A tryptophan, set in a strand close to two arginines, is the landmark of this site on the ribonuclease VapC from Actinomycetota. The binder is a nanobody of 118 residues. All structures and outcomes here are computed predictions, and none comes from an assay.

Target sequence: MELRDAGARRWLLLDKSALARSGRLDPALGSPCLCAITRLEMLYSARSADAYEQLETELDVFHELSIDAETIAIARTAQRELAAQAHHRVPIPDLLIAACAQQHQAALLHLDRHYDVLARVLAFTPLRLEPRSPAVGG

Starting nanobody: EVQLVESGGGLVQPGGSLRLSCTASGMDSDDNMMGWYRQAPGNQRELAATINSRGYTYYADSVKGRFTISRDKNTVYLQMNSLKPEDTAVYYCHLVIPESRNFAYDYWGQGTQVTVSS

Modelled complex:
């Protein structure tokens, strides 16, 4: 089934690793967006107030998917199911991002093995980010 | 019906400048993103620059510092300075309208050719 039926396109949720490499996003994968967790993780990496403010401005271009009580319920259920498999120790940010992706029926563009574990208990479409290509010759 | 009309492409020598414009009509939304993707032959379409309705901008690293995106309501502009042969591509206007928690609509212009050559 095409994801572009009548112009409709699902959200493509970027995790922090995908956002850092976002210059090569294929628009056919979905409409790029963030969530509050990705925003906080990117801002956490800023080393100065000026860098923080500049990054905040850049991130404000993206649509942002909500994190709410439903997201938390999904995350808790997923963590409980992983605990039954002795795998519940995934990073909390990754858990919340994946729960957000399920909640919004979004694809999730990532380069992190934790999402392979999370995909065992959550219904989101994981799209693995390709390793960074050599720069196209000017 | 939403329509995007681009203009401003052409042939320019290395180091030159071009200004692209794109006007969106028929849309019923104050919350959107407009921008430019580009596609060279044999390559996938890739983002050059985008701007949302509040004026926040994002640029691909390959054009940062050389290209400036701006908008006036439903018209988006791309000022392209210090053009290089690597910038040769078809440039597509792109519009994203958030519609629900689960999807957005996106729209594409027909494309305008930019050629940077001696």
């Amino acid at each position: 089934m095409e994801l572009r039926d009548a112009g409709a396109r699902r959200w493509l949720l970027l995790d922090k690793s995908a956002l850092a490499r976002s210059g090569r996003l294929d628009p056919a994968l979905g409409s790029p967006c963030l969530c509050a967790i990705t925003r906080l993780e990117m801002l956490y990496s800023a080393r100065s107030a000026d860098a923080y403010e500049q990054l905040e401005t850049e991130l404000d271009v993206f649509h942002e998917l909500s994190i709410d009580a439903e997201t938390i319920a999904i995350a808790r259920t997923a963590q409980r199911e992983l605990a039954a498999q002795a795998h519940h120790r995934v990073p909390i940010p990754d858990l919340l991002i994946a729960a957000c992706a399920q909640q919004h029926q979004a694809a999730l563009l990532h380069l992190d093995r934790h999402y392979d574990v999370l995909a065992r208990v959550l219904a989101f479409t994981p799209l693995r980010l390709e390793p960074r290509s050599p720069a196209v010759g000017g | 019906e939403v329509q995007l009309v681009e203009s401003g492409g052409g042939l320019v020598q290395p180091g030159g400048s071009l200004r692209l414009s794109c006007t969106a009509s028929g849309m019923d939304s104050d919350d959107n993103m407009m921008g430019w993707y580009r596609q060279a032959p044999g390559n996938q379409r890739e983002l050059a620059a985008t701007i949302n309705s509040r004026g926040y901008t994002y640029y691909a690293d390959s054009v940062k510092g050389r290209f400036t995106i701006s908008r006036d309501k439903n018209t988006v502009y791309l000022q392209m300075n210090s053009l290089k042969p690597e910038d040769t591509a078809v440039y597509y206007c792109h519009l994203v309208i958030p519609e629900s928690r689960n999807f957005a609509y996106d729209y594409w212009g027909q494309g305008t050719q930019v050629t940077v050559s001696s």

Numbering runs sequentially along each chain, not by an antibody scheme. At the start, the binder's CDR3 loop runs along target G7 to W11, CDR2 lies against target T57 to F62, and framework residues Y37 and W108 meet target P27. Each candidate is compared with the template, the best design so far.

## Candidate 1

What does R to K at position 101, in CDR3, do?

Predicted binding is unchanged, and the template stays. Binder R101 makes backbone hydrogen bonds to target W11 and H104 and a salt bridge with target E70. Lysine keeps the hydrogen bonds, loses the bridge and packs against H104, suggesting that the bridge is dispensable or the new packing offsets it.

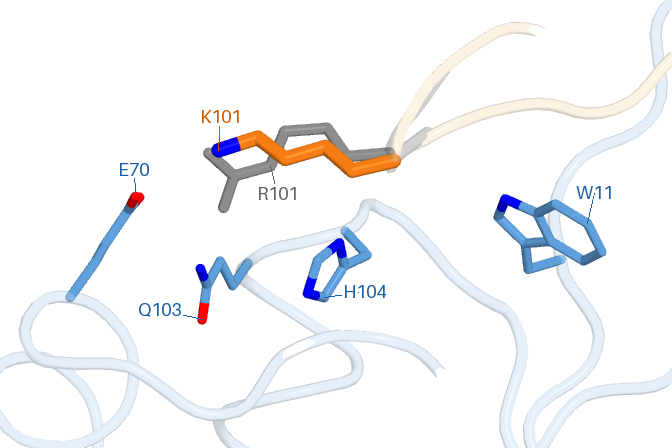
R to K at position 101 near target W11, E70, Q103 and H104, with the old side chain gray, the new one orange and target residues blue. Throughout, dashed lines are the polar contacts of just the one model drawn; the text goes by what most predictions agree on, which may be fewer bonds.

## Candidate 2

How does Y to L at position 56, in CDR2, fare?

It is predicted to destabilize the complex greatly and is dropped. The tyrosine rests on target T57, D60 and V61, whereas leucine yields no reliable pose. A branched side chain probably cannot cover this helical surface as a flat ring does.

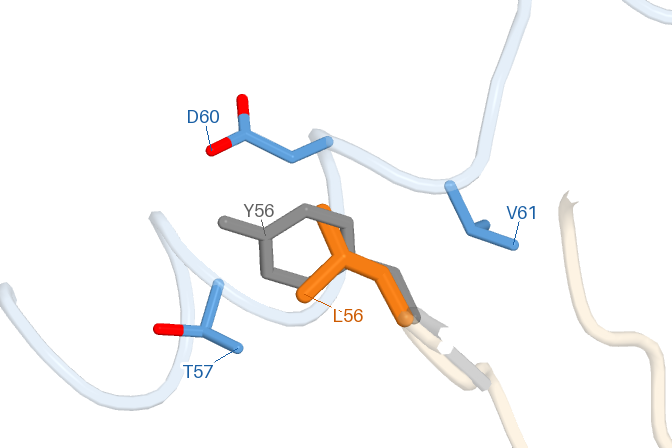
Y to L at position 56, beside target T57, D60 and V61.

## Candidate 3

What follows from N to P at position 52 with F to Y at position 103?

Predicted binding is sharply reduced, with no dependable pose, so the template stands. In CDR2, N52 hydrogen-bonds to the backbone of target D60 and V61, which proline cannot do. In CDR3, F103 only grazes target A8 to W11. Proline is the likelier cause, though the pair does not isolate it.

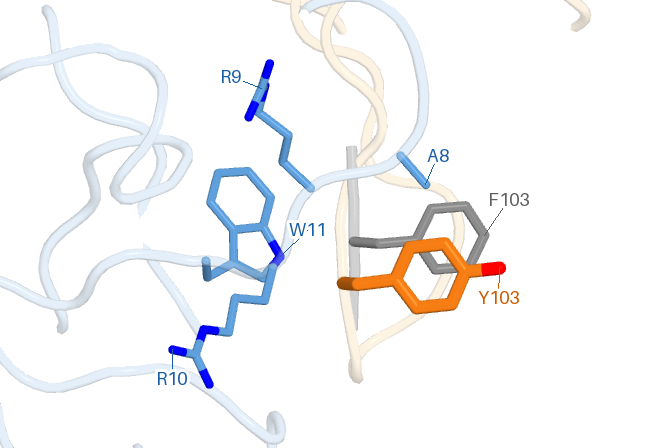
F to Y at position 103, with target A8, R9, R10 and W11.

## Candidate 4

What happens with Y to F at position 56, Y to K at position 58 and F to Y at position 103?

Predicted binding is improved, and this becomes the template. F56 keeps the ring's contacts with target T57, D60 and V61. K58, also in CDR2, gives up a hydrogen bond to target S22 but still lies against V61 and F62. Y103 now packs on target A8. Elsewhere, binder L47 gains packing on target G23, while N52 loses its packing on V61.

No single change can claim the gain, but tyrosine is evidently acceptable at 103, which points further to proline in candidate 3.

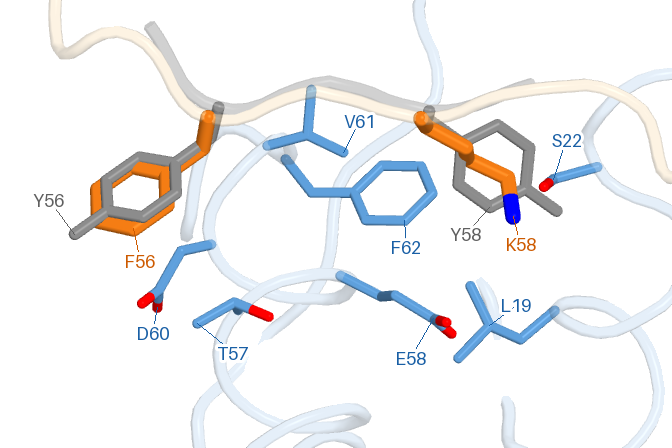
Y to K at position 58 and Y to F at position 56, with target S22, T57, D60, V61 and F62.

## Candidate 5

Does T to S at position 50, in CDR2, matter?

The change leaves predicted binding about the same and is not kept. Both side chains only brush target V61, so threonine's extra methyl group seems to contribute little.

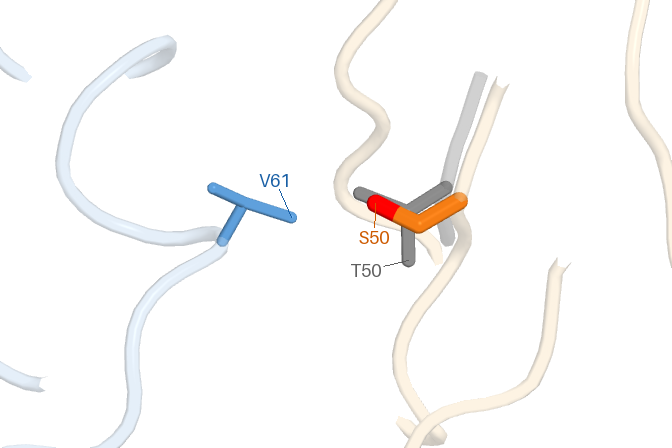
T to S at position 50, near target V61.

## Candidate 6

What comes of A to P at position 104 with D to E at position 106, both in CDR3?

The pair is predicted to destabilize the complex and is set aside. P104 keeps the backbone hydrogen bond with target R9 and extends its packing from W11 to R9, R10 and S31. E106 preserves the backbone bond with target G7 and the salt bridge with R9.

Binder M33 and Y103 also gain packing, but L47 loses its hold on target G23, and S100 its hydrogen bond to W11. The added packing may come at the price of a poorer fit elsewhere.

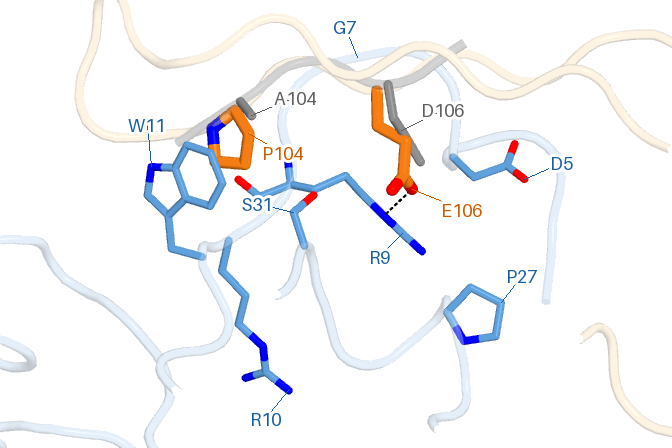
A to P at position 104 and D to E at position 106, with target G7, R9, R10, W11 and S31.

## Candidate 7

How does the design respond to T to V at position 50 and S to M at position 100?

Predicted binding is reduced, and neither change is kept. Valine, like threonine, hardly reaches target V61. In CDR3, S100 has a backbone hydrogen bond to target W11, but methionine makes no lasting contact, and binder R101 loses its own bond to W11. The larger side chain may displace the loop, though it is not tested alone.

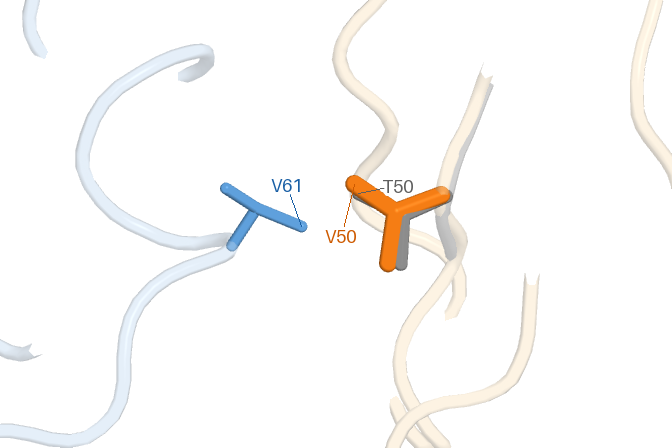
T to V at position 50, near target V61.

## Candidate 8

What is the effect of F to E at position 56, S to I at position 100 and N to E at position 102?

Predicted binding falls steeply, no credible pose emerges, and the template remains. Glutamate at 56 replaces the ring with a negative charge near target D60, a plausible repulsion. The other changes alter the residues that bond to target W11 and rest on target Q105, so any of the three could contribute.

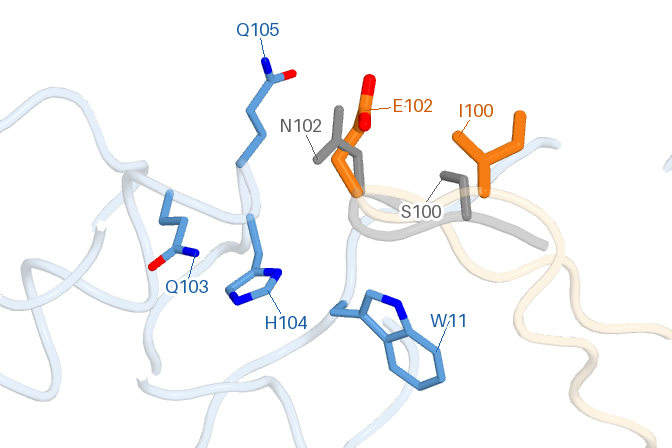
N to E at position 102 and S to I at position 100, with target W11, Q103, H104 and Q105.

## Candidate 9

Where do N to K at position 52 and Y to Q at position 103 lead?

They are predicted to destabilize the complex severely and are discarded. With no trustworthy pose, the cause must be inferred. Lysine may be too long to copy asparagine's bonds to the backbone of target D60 and V61, and glutamine removes the ring that lies on target A8.

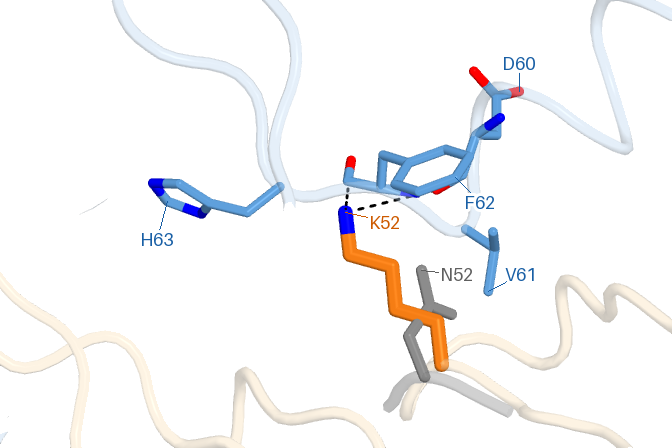
N to K at position 52, beside target D60, V61, F62 and H63.

## Candidate 10

What about N to F at position 52 alone?

Predicted binding is greatly reduced, and the template is retained. Phenylalanine is bulky, has no side-chain donor for the backbone of target D60 and V61, and gives no reliable pose. This isolates position 52 and suggests that it also accounts for much of the loss in candidates 3 and 9.

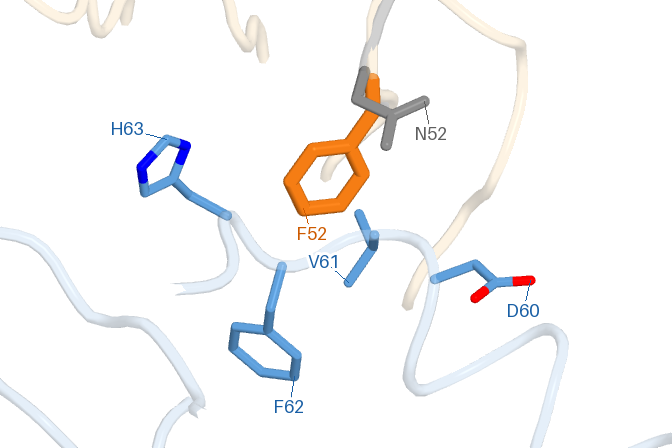
N to F at position 52, laid onto the earlier design's pose, with target D60, V61, F62 and H63.

## Candidate 11

How do R to F at position 101, Y to H at position 105 and D to Y at position 106 fare together?

They bring a large drop in predicted binding and are not kept. In the template, R101 bonds to target W11, E70 and Q103, Y105 covers target G7 and A8, and D106 engages G7 and R9. Both ends of this CDR3 stretch change at once, and without a dependable pose the effects cannot be separated.

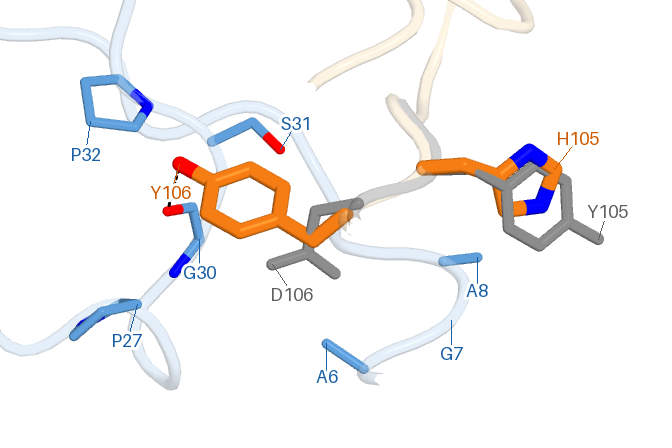
D to Y at position 106 and Y to H at position 105, with target A6, G7, A8, P27 and S31.

## Candidate 12

What does T to Q at position 57 of the binder do?

Predicted binding is essentially unchanged, so the template stays. This CDR2 threonine skims target E58 and V61, and glutamine skims only V61. The position appears peripheral.

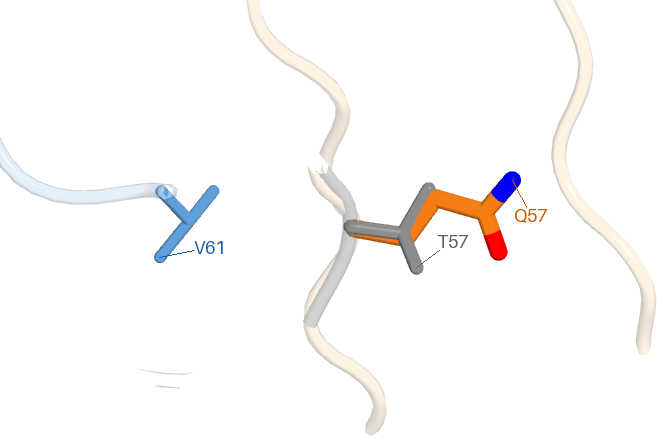
T to Q at binder position 57, near target V61.

## Candidate 13

What results from T to Y at position 50 with V to T at position 96?

This pair is predicted to destabilize the complex and is left behind. Position 50 still only grazes target V61, and position 96, in CDR3, only grazes target S31. Binder D106 gains a hydrogen bond to S31, while R101 loses one to the backbone of target Q103. These contacts do not clearly explain the decline.

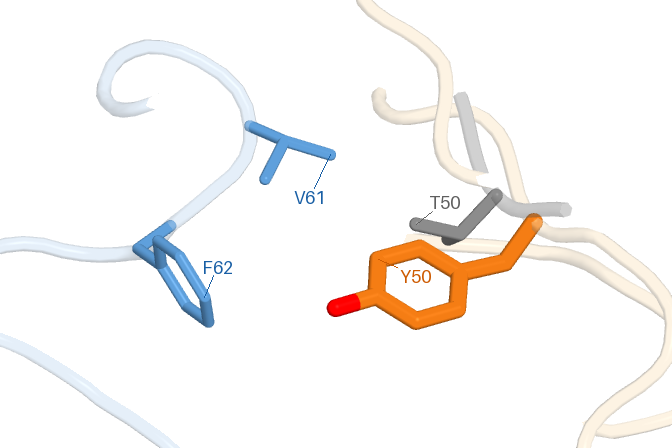
T to Y at position 50, with target V61 and F62.

## Candidate 14

How does F to L at position 56 turn out?

Predicted binding is heavily reduced, and phenylalanine stays. As in candidate 2, leucine gives no credible pose. Since tyrosine and phenylalanine both cover target T57, D60 and V61, the requirement seems to be an aromatic ring, beyond mere hydrophobicity.

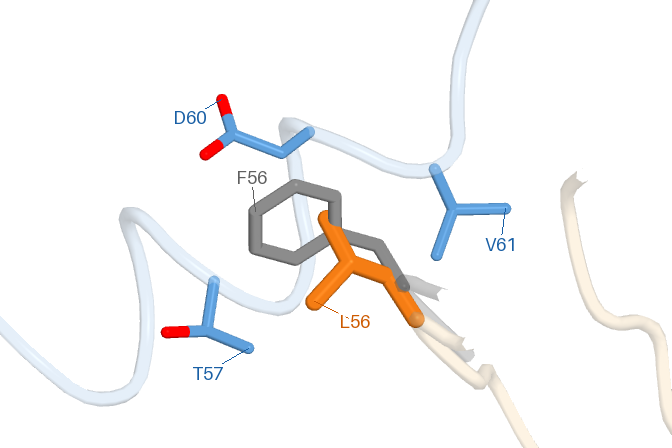
F to L at position 56, beside target T57, D60 and V61.

## Candidate 15

What happens with D to I at position 106?

The change is predicted to stabilize the complex and enters the template. Isoleucine loses the salt bridge with target R9 but keeps the packing on it and the backbone hydrogen bond with target G7. An exposed salt bridge may barely repay the cost of stripping water from its charges, so a neutral side chain could suit this spot better.

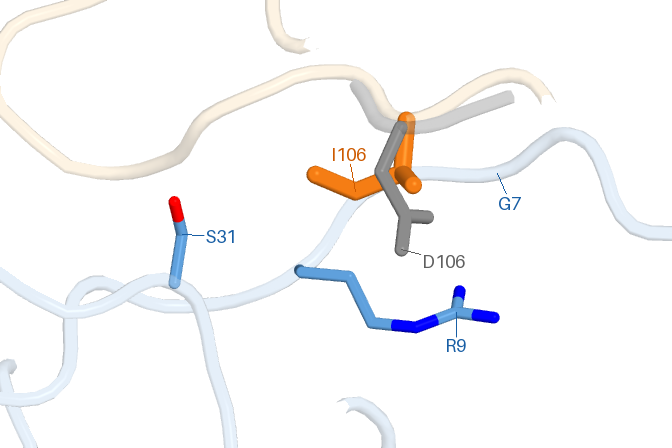
D to I at position 106, with target G7, R9 and S31.

## Candidate 16

What follows from Y to L at position 105 with I to Q at position 106?

Predicted binding is improved, and both changes join the template. L105 stays against target A8 but no longer packs on G7. Q106 retains the G7 bond and R9 packing, and adds hydrogen bonds to target S31 and the backbone of P27. Its long, neutral amide plausibly supplies the gain, though leucine may share in it.

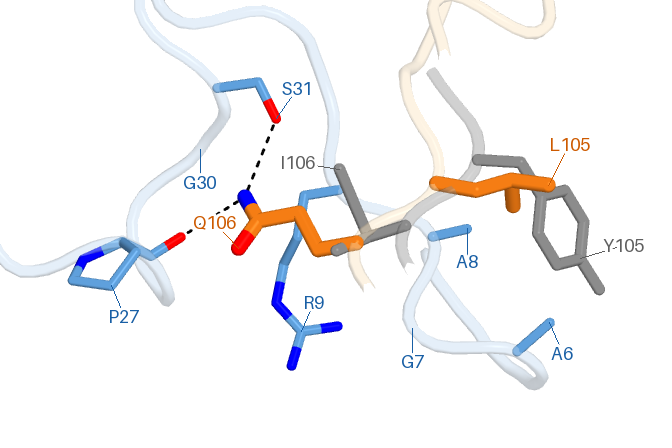
I to Q at position 106 and Y to L at position 105, with target G7, A8, R9, P27 and S31.

## Candidate 17

What do T to M at position 50 and R to W at position 101 do?

They are predicted to destabilize the complex substantially and are not adopted. M50 and binder N52 gain packing on target V61, but W101 trades arginine's bonds to target W11, E70 and Q103 for packing on H104. The pose shifts, and binder N102 leaves target Q105. Because lysine is tolerated at 101, the rigid, uncharged ring is a reasonable suspect, although methionine is not cleared.

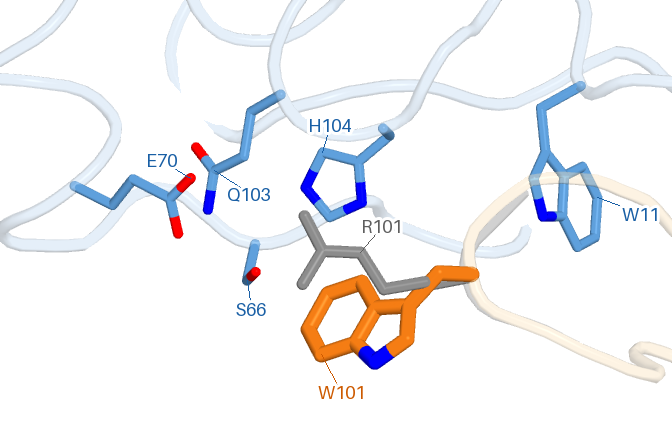
R to W at position 101, with target W11, E70, Q103 and H104.

## What the target wants

The best design is candidate 16, whose predicted binding is greatly improved over the start, with a confidently modelled interface. It carries F56, K58, Y103, L105 and Q106.

Final sequence: EVQLVESGGGLVQPGGSLRLSCTASGMDSDDNMMGWYRQAPGNQRELAATINSRGFTKYADSVKGRFTISRDKNTVYLQMNSLKPEDTAVYYCHLVIPESRNYALQYWGQGTQVTVSS

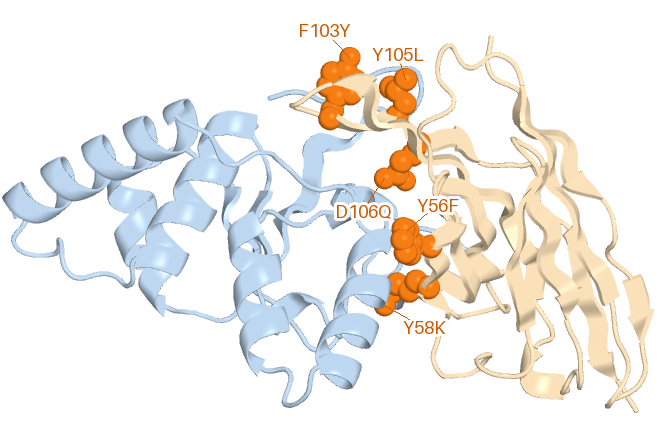
The final complex, with the target pale blue, the binder pale orange and side chains that differ from the start as orange spheres.

In CDR2, the predictions favor asparagine at 52 to bond with the backbone of target D60 and V61, and an aromatic ring at 56 to cover that helix. Lysine serves at 58, and binder position 57 accepts glutamine.

In CDR3, they favor preserving the backbone bonds from binder 100, 101, 104 and 106 to target W11, R9 and G7. That goes with serine at 100, arginine or lysine at 101, and alanine at 104. Tyrosine at 103 and leucine at 105 fit against target A8. Position 106 does best uncharged, with glutamine reaching target P27 and S31. The framework completes the modelled interface, with Y37 and W108 on target P27, L47 on G23 and E46 paired with R24.

The clearest things to avoid are leucine at 56 and phenylalanine at 52. Other replacements at 52, glutamate at 56, larger or more hydrophobic residues at 50 and 100, rings at 101 and proline at 104 are also suspect, though each appears only alongside other changes.